Student: The target is an S26 family signal peptidase from Actinomycetota.

Target sequence: MSMKPLRRFVVADQSMEPTLVDGQGLVAVRSRRARPGQLRCLEHPLRPGFWLVKRVASVDPHESGAYMTVSSDNRTIDTVDSRRFGAVPVAGSYRVSIRIPRRLM

Starting binder: QLPVPPWLQVDDLGDDDEDDALLREILERAVALGDWRLLWRSVFGEPGRVFGDEAAALAEEEEEEEEQ

Predicted starting complex, target first:
Amino acid sequence: MSMKPLRRFVVADQSMEPTLVDGQGLVAVRSRRARPGQLRCLEHPLRPGFWLVKRVASVDPHESGAYMTVSSDNRTIDTVDSRRFGAVPVAGSYRVSIRIPRRLM
Amino acid sequence: QLPVPPWLQVDDLGDDDEDDALLREILERAVALGDWRLLWRSVFGEPGRVFGDEAAALAEEEEEEEEQ
Repeated sequence: MSMKPLRRFVVADQSMEPTLVDGQGLVAVRSRRARPGQLRCLEHPLRPGFWLVKRVASVDPHESGAYMTVSSDNRTIDTVDSRRFGAVPVAGSYRVSIRIPRRLM
Repeated sequence: QLPVPPWLQVDDLGDDDEDDALLREILERAVALGDWRLLWRSVFGEPGRVFGDEAAALAEEEEEEEEQ
């Protein structure tokens, strides 16, 4: 059920370090109010069921709903982001609201 | 903002709609009880894995295949 109001995720790689670390817990809220600088969890536009966590770089309005470009925080590695898959819909994504330290997981 | 411990990272809690209000209610209960695992348990559903990089997910899949 993709329209849950709240979701929880576990970070599974290092591409958002130092902001997020492998094993960290995220609590995220379904929201269409994207703004640059937010962290959001989004489904990969070409791989159903595959979820990404990225930082919003820009938000552009569209007739069918807002779109966003996203990027990874870890600048020491070459990662997949909007440079590879373009802008994605904001609708259906989740704004990260609370990050739980790995030690409390 | 709620009086949460500094080790709990609250990024963008929001207050725009019912969904934001639901999370605020859960957080307030966790703070009042001093039970931070309550925050995690109160969000229904299995936790999803989330990746910052598709390449890391592919490497993980390759390792699982070799173990089988």

Tutor: All the structures and binding outcomes here are computer predictions, not measurements.

Student: Binder Gln9, in a loop, hydrogen-bonds to target Gln24 and lies against target Arg99, pairing with its backbone. What does Q9I do?

Tutor: Predicted binding is unchanged, so the starting design remains the incumbent. Isoleucine keeps both interactions with Arg99 but loses the bond to Gln24, which seems dispensable.

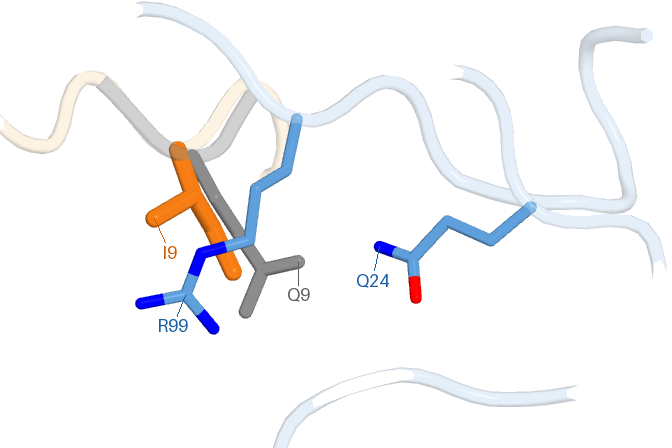
Q9I beside target Gln24 and Arg99, with the old side chain gray, the new one orange and target residues blue. Each close-up shows one of several predicted models, with close polar atoms joined by dashes; a bond that most other predictions lack is treated as absent in the text.

Student: Leu27, in the binder's first helix, rests on target Ile98. What about L27Q?

Tutor: It reduces predicted binding. Glutamine still reaches Ile98, but a polar amide is probably a poorer partner for that hydrophobic side chain. Leucine stays.

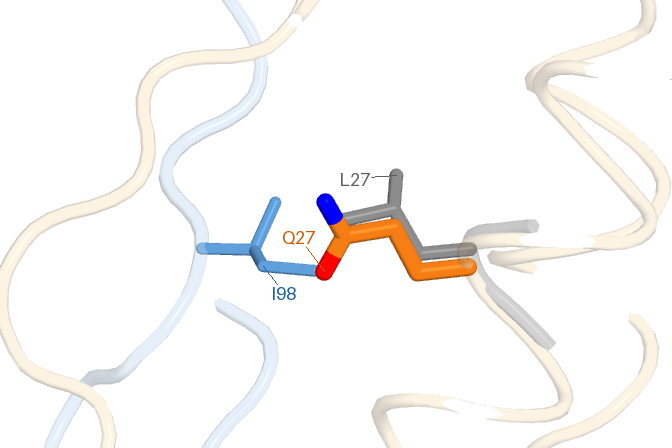
L27Q next to target Ile98.

Student: Binder loop residue Val43 sits against target Leu6, Arg7 and Arg8, with a backbone hydrogen bond to Arg8. How does V43K fare?

Tutor: Predicted binding is reduced, and the mutation is dropped. Lysine makes no lasting contact with the target. A long, positive side chain likely fits badly where compact valine nestles beside a leucine and two arginines.

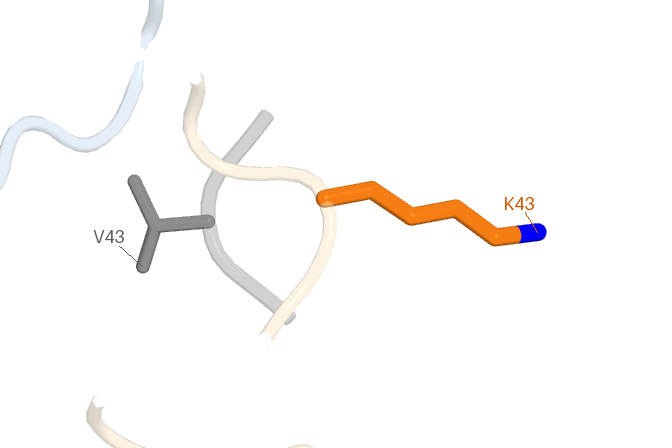
V43K, with the old binder superimposed on the new pose and no target residue near enough to draw.

Student: Asp12, in a binder loop, forms salt bridges with target Arg35 and Arg95, a hydrogen bond to Gln38, and backbone hydrogen bonds to Arg95 and Ser97. What happens with D12I?

Tutor: Predicted binding improves, making this the incumbent. Ile12 only grazes Arg95 and Ser97, while binder Val10 and Asp11 gain contacts with target Ile98 and Ser97, respectively. Perhaps the loop settles better without aspartate, though the contacts don't clearly explain why giving up salt bridges pays.

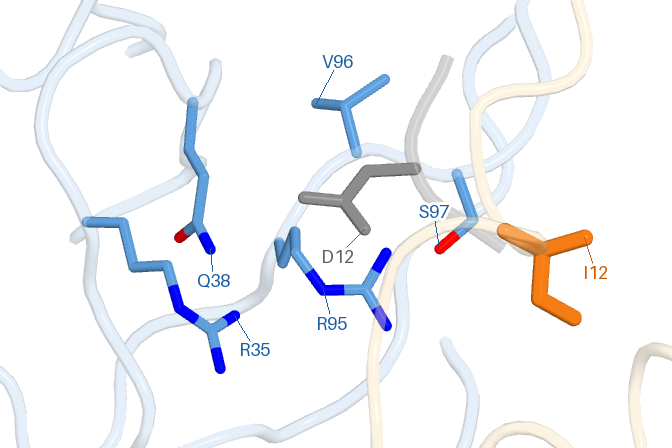
D12I among target Arg35, Gln38, Arg95, Val96 and Ser97.

Student: Gly48, in the binder's strand, pairs with the backbone of target Arg8 and Val10. And G48E?

Tutor: This design improves predicted binding and takes over, carrying D12I along. Glu48 preserves the pairing, adds a salt bridge to target Arg7, and lies against target Phe9 and Trp51. The gain plausibly comes from matching a positive charge while covering aromatic surface that glycine cannot.

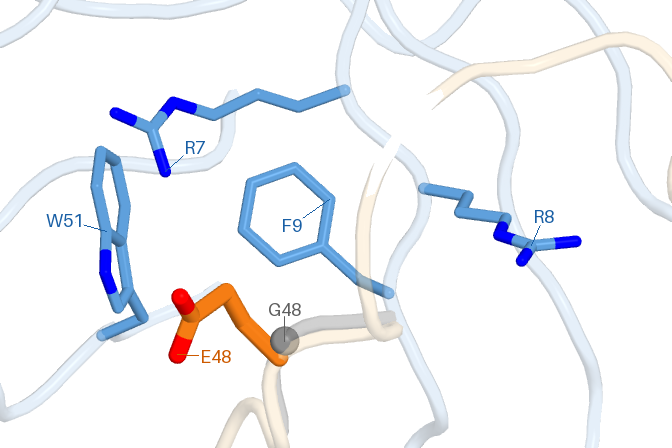
G48E with target Arg7, Arg8, Phe9 and Trp51.

Student: Further along that strand, Val50 touches target Phe9, Val11, Cys41, Trp51, Leu52 and Val53, and pairs with the backbone of Val10 and Ala12. What comes of V50A?

Tutor: It leaves predicted binding about the same, so the incumbent keeps valine. Alanine's packing shrinks to Phe9 and Val53, but the backbone bonds survive. That suggests pairing matters more here than filling the pocket.

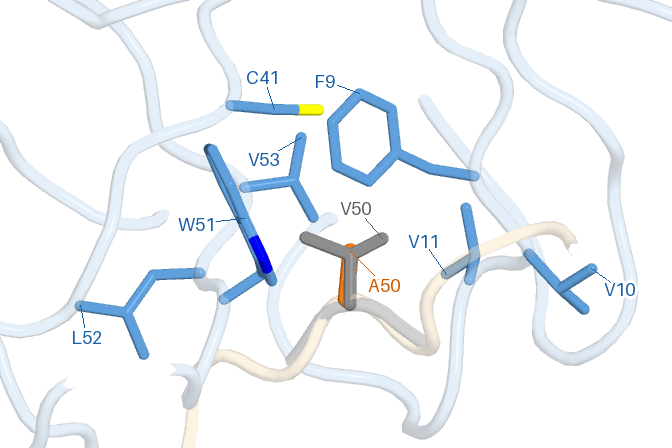
V50A amid target Phe9, Val11, Cys41, Trp51, Leu52 and Val53.

Student: Ile26, in the binder's first helix, only brushes target Leu6. Does I26L matter?

Tutor: Predicted binding is reduced, so isoleucine stays. Leucine brushes Leu6 too, leaving the result unexplained by direct contact. Its different branching may alter how the helix packs within the binder.

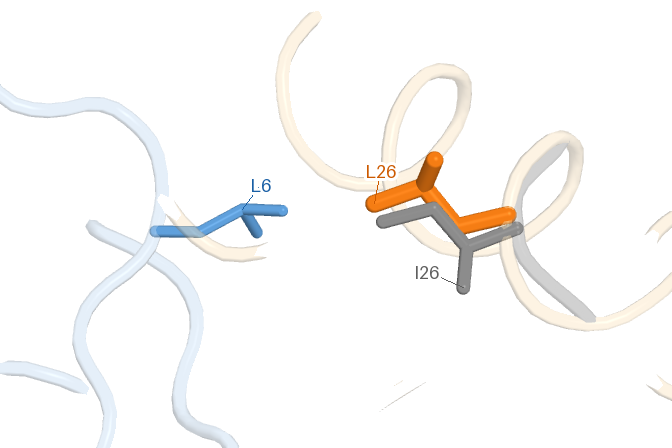
I26L near target Leu6.

Student: In the binder's second helix, Arg37 leans on target Leu104. Binder Trp40 contacts target Arg8, Phe9, Val10, Gly25, Ile100 and Met105, with a backbone hydrogen bond to Arg8. What about R37Y with W40I?

Tutor: Predicted binding is greatly reduced, and neither is kept. Tyr37 still meets Leu104, but Ile40 retains only Ile100. Losing the broad indole ring is a plausible cause, although this design cannot separate the two mutations.

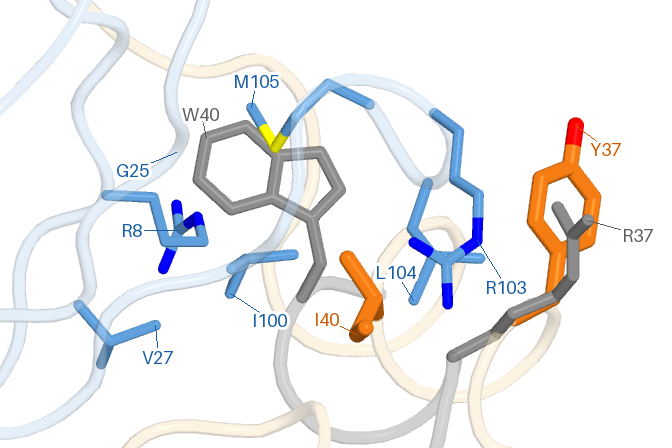
W40I and R37Y with target Arg8, Gly25, Val27, Ile100, Leu104 and Met105.

Student: Asp19, in the binder's first helix, hydrogen-bonds to target Ser31, and binder Val50 fills its pocket by target Phe9 and Val53. What if D19G and V50A come together?

Tutor: The pair improves predicted binding, and both enter the incumbent. Gly19 lightly touches target Pro5, Leu6 and Val29, Ala50 keeps its strand pairing, and binder Ile12 gains a backbone bond with target Ser97. Since V50A alone is neutral, D19G is the likelier cause, perhaps by letting the preceding loop adjust.

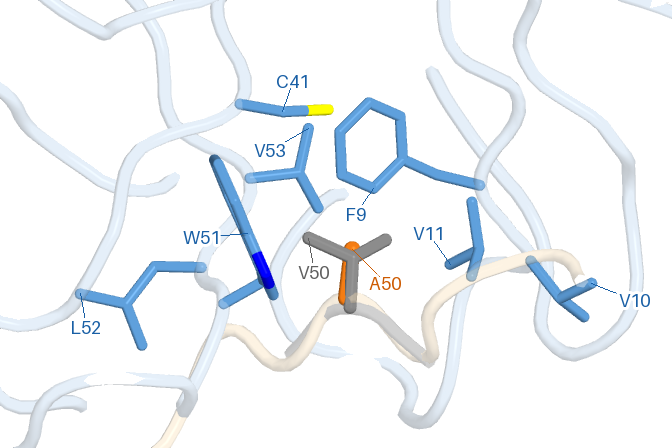
The V50A mutation of this pair, with target Phe9, Val11, Cys41, Trp51, Leu52 and Val53.

Student: Ala55, in the binder's third helix, has no stable contact with the target. What does A55R do?

Tutor: Predicted binding holds level, and alanine stays. Arginine just reaches target Ile77, apparently too lightly to matter.

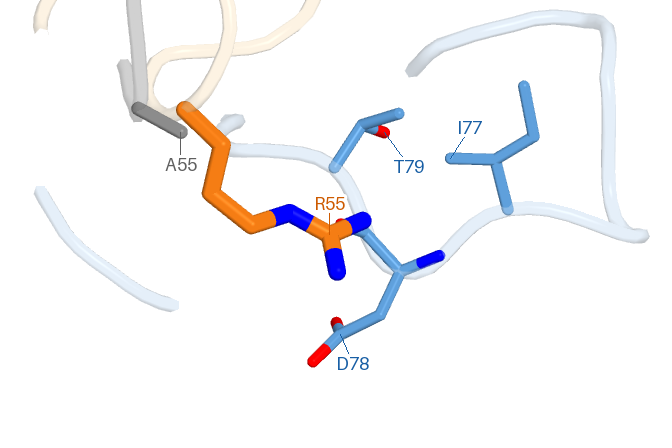
A55R near target Ile77, Asp78 and Thr79.

Student: Back to binder Arg37, resting on target Leu104. How does R37M do on its own?

Tutor: It reduces predicted binding and is set aside. Methionine touches both Ile100 and Leu104 on the target, but binder Leu13 loses target Ile98, and binder Leu23 loses target Val27. Arginine may help hold an arrangement that extra local packing cannot replace.

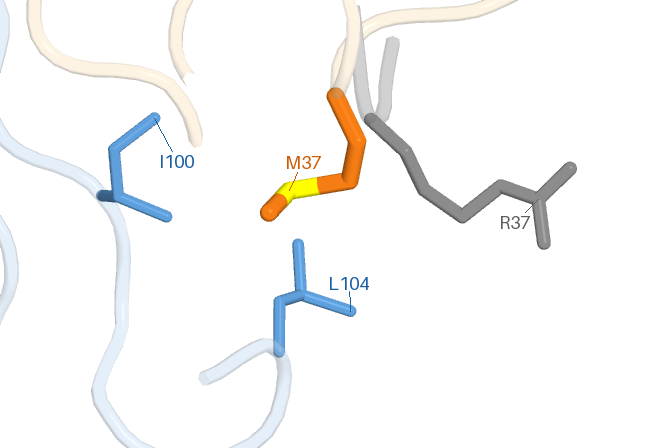
R37M beside target Ile100 and Leu104.

Student: Binder Ala50 touches target Phe9 and Val53. What happens on reversing it with A50V?

Tutor: There is no real change in predicted binding, so Ala50 remains. Valine recovers target Val11, Cys41, Trp51 and Leu52 to no evident benefit. This supports crediting the earlier gain to D19G.

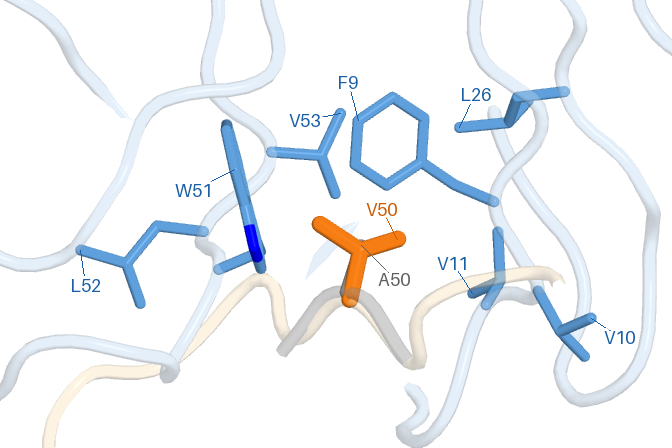
A50V amid target Phe9, Val11, Leu26, Trp51, Leu52 and Val53.

Student: Binder Arg37 lies on target Leu104, while binder loop residue Glu46 skims target Arg8. What of R37W with E46D?

Tutor: Predicted binding is sharply reduced, and the incumbent stands. Trp37 makes only glancing contact with target Leu104 and Met105, and Asp46 still skims Arg8. Binder Leu13 and Leu23 lose the same contacts as with R37M, which casts suspicion on position 37, though E46D may contribute.

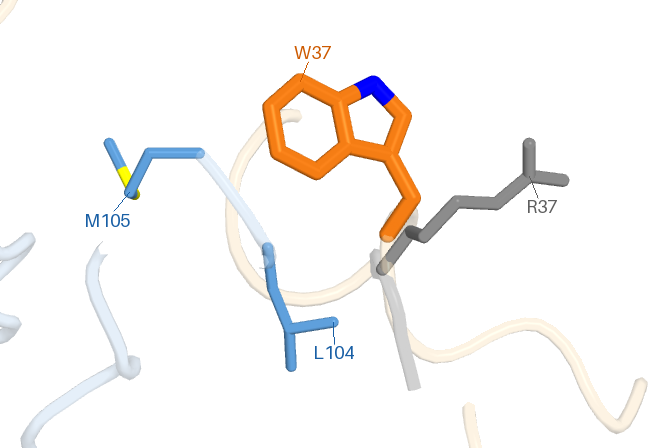
R37W near target Leu104 and Met105.

Student: Leu58, in the binder's third helix, is just within reach of target Arg47. And L58D?

Tutor: Predicted binding is unchanged, so it isn't adopted. Aspartate forms a salt bridge with Arg47, but the cost of drawing charged groups away from water may cancel the attraction.

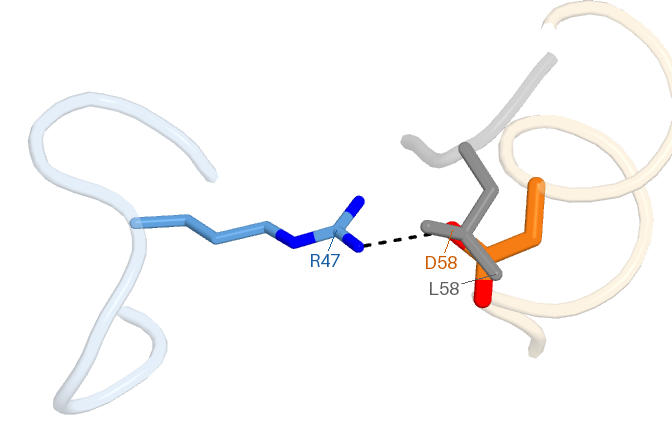
L58D beside target Arg47.

Student: In the same helix, Glu61 has its own salt bridge to target Arg47. What does reversing the charge with E61R do?

Tutor: The design ties with the incumbent in predicted binding, and glutamate stays. Arg61 loses the bridge and merely grazes target Phe50. Together with L58D, this suggests that pairing with Arg47 counts for little.

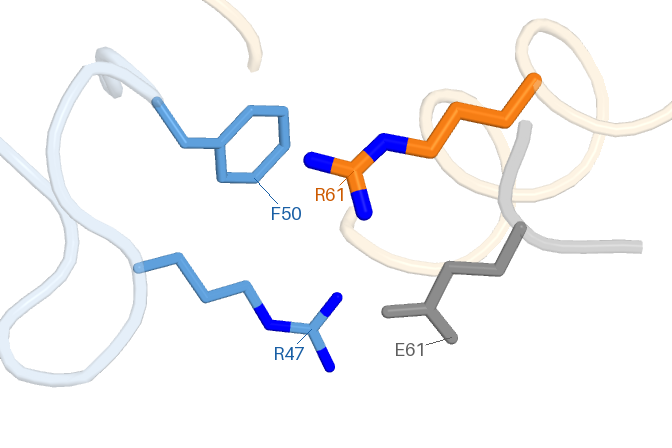
E61R with target Arg47 and Phe50, the old binder superimposed on the new pose.

Student: Binder Ile12 now lies against target Arg95 and pairs with the backbone of target Ser97, while binder Glu46 skims target Arg8. How about I12R with E46N?

Tutor: Predicted binding stays about the same, and neither is carried forward. Asn46 remains at the fringe of Arg8. Arg12 keeps the packing and backbone pairing despite nearby positive charges on target Arg35 and Arg95. Unless the mutations offset each other, the benefit of D12I may owe more to removing aspartate than to adding a hydrophobic group.

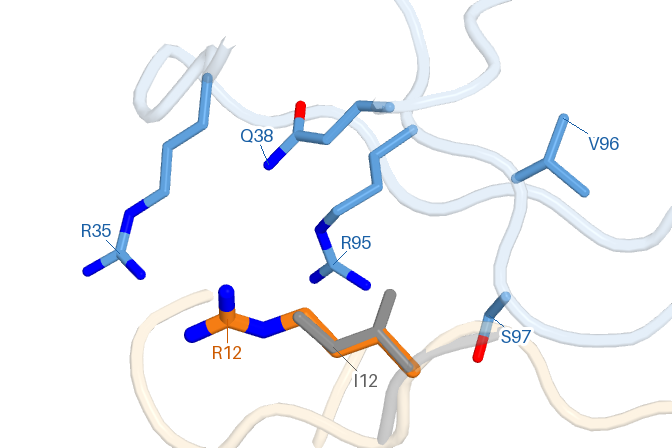
I12R among target Arg35, Gln38, Arg95, Val96 and Ser97.

Student: Asp53, in the loop after the binder's strand, has a backbone hydrogen bond to target Asp13. What follows from D53H?

Tutor: Predicted binding is unaffected, so aspartate remains. Histidine keeps that bond and adds contact with target Asp13 and Thr79. The side chain seems to matter little here.

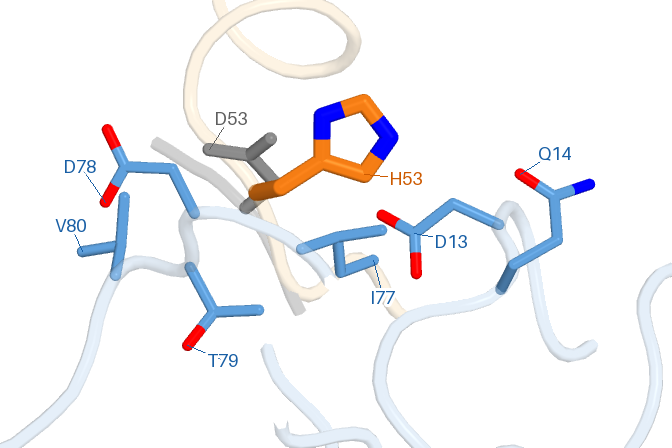
D53H with target Asp13, Gln14, Thr79 and Val80.

Student: Arg41, in the binder's second helix, has only faint contact with target Arg8, Leu104 and Met105. What about R41G?

Tutor: It greatly reduces predicted binding and is rejected. Gly41 keeps a faint touch on Arg8, while binder Leu13 and Leu22 lose target Ile98 and Leu6, respectively. The local contacts hardly explain so large an effect. Glycine tends to destabilize helices, so it may loosen the one that presents binder Trp40.

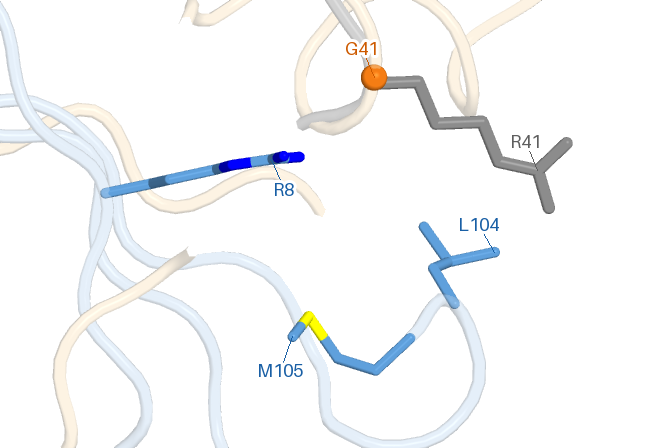
R41G near target Arg8, Leu104 and Met105.

Student: Which design comes out best overall?

Tutor: The one carrying D12I, D19G, G48E and V50A. Its predicted binding is greatly improved over the start, and its interface is modelled with confidence.

Final binder: QLPVPPWLQVDILGDDDEGDALLREILERAVALGDWRLLWRSVFGEPERAFGDEAAALAEEEEEEEEQ

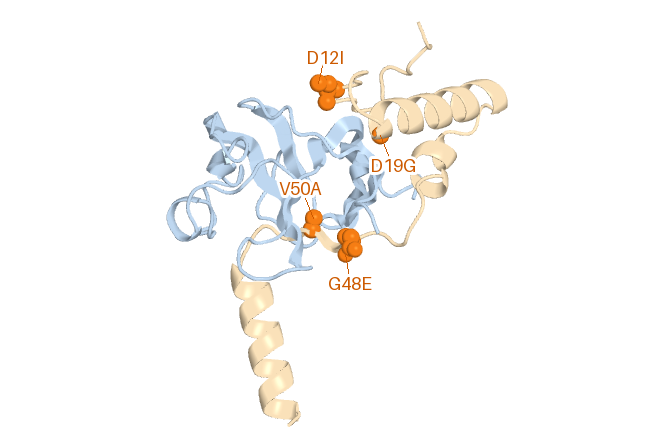
The final complex, with the target pale blue, the binder pale orange and side chains that differ from the start as orange spheres.

Student: So what does this target want from a binder?

Tutor: The predictions favor backbone pairing in two places: binder positions 48 and 50 along target Arg8 to Ala12, and binder positions 9 to 12 along target Ser97 and Arg99. Glutamate suits position 48, where it meets both target Arg7 and aromatic surface. Either alanine or valine serves at 50. Isoleucine is favored over aspartate at 12, where arginine also seems tolerated, and glycine over aspartate at 19.

Elsewhere in the binder, they favor hydrophobic side chains: Val43 by target Leu6, Leu27 near target Ile98, Ile26 in the first helix, and probably the large ring of Trp40, though its role is never isolated. They also favor keeping binder Arg37 and Arg41, despite their modest contacts.

They argue against lysine at 43, glutamine at 27, leucine at 26, methionine and possibly aromatics at 37, and especially glycine at 41. The substitutions at 9, 53, 55, 58 and 61 leave predicted binding unchanged, so an extra contact or salt bridge there is not by itself a reason to expect a gain.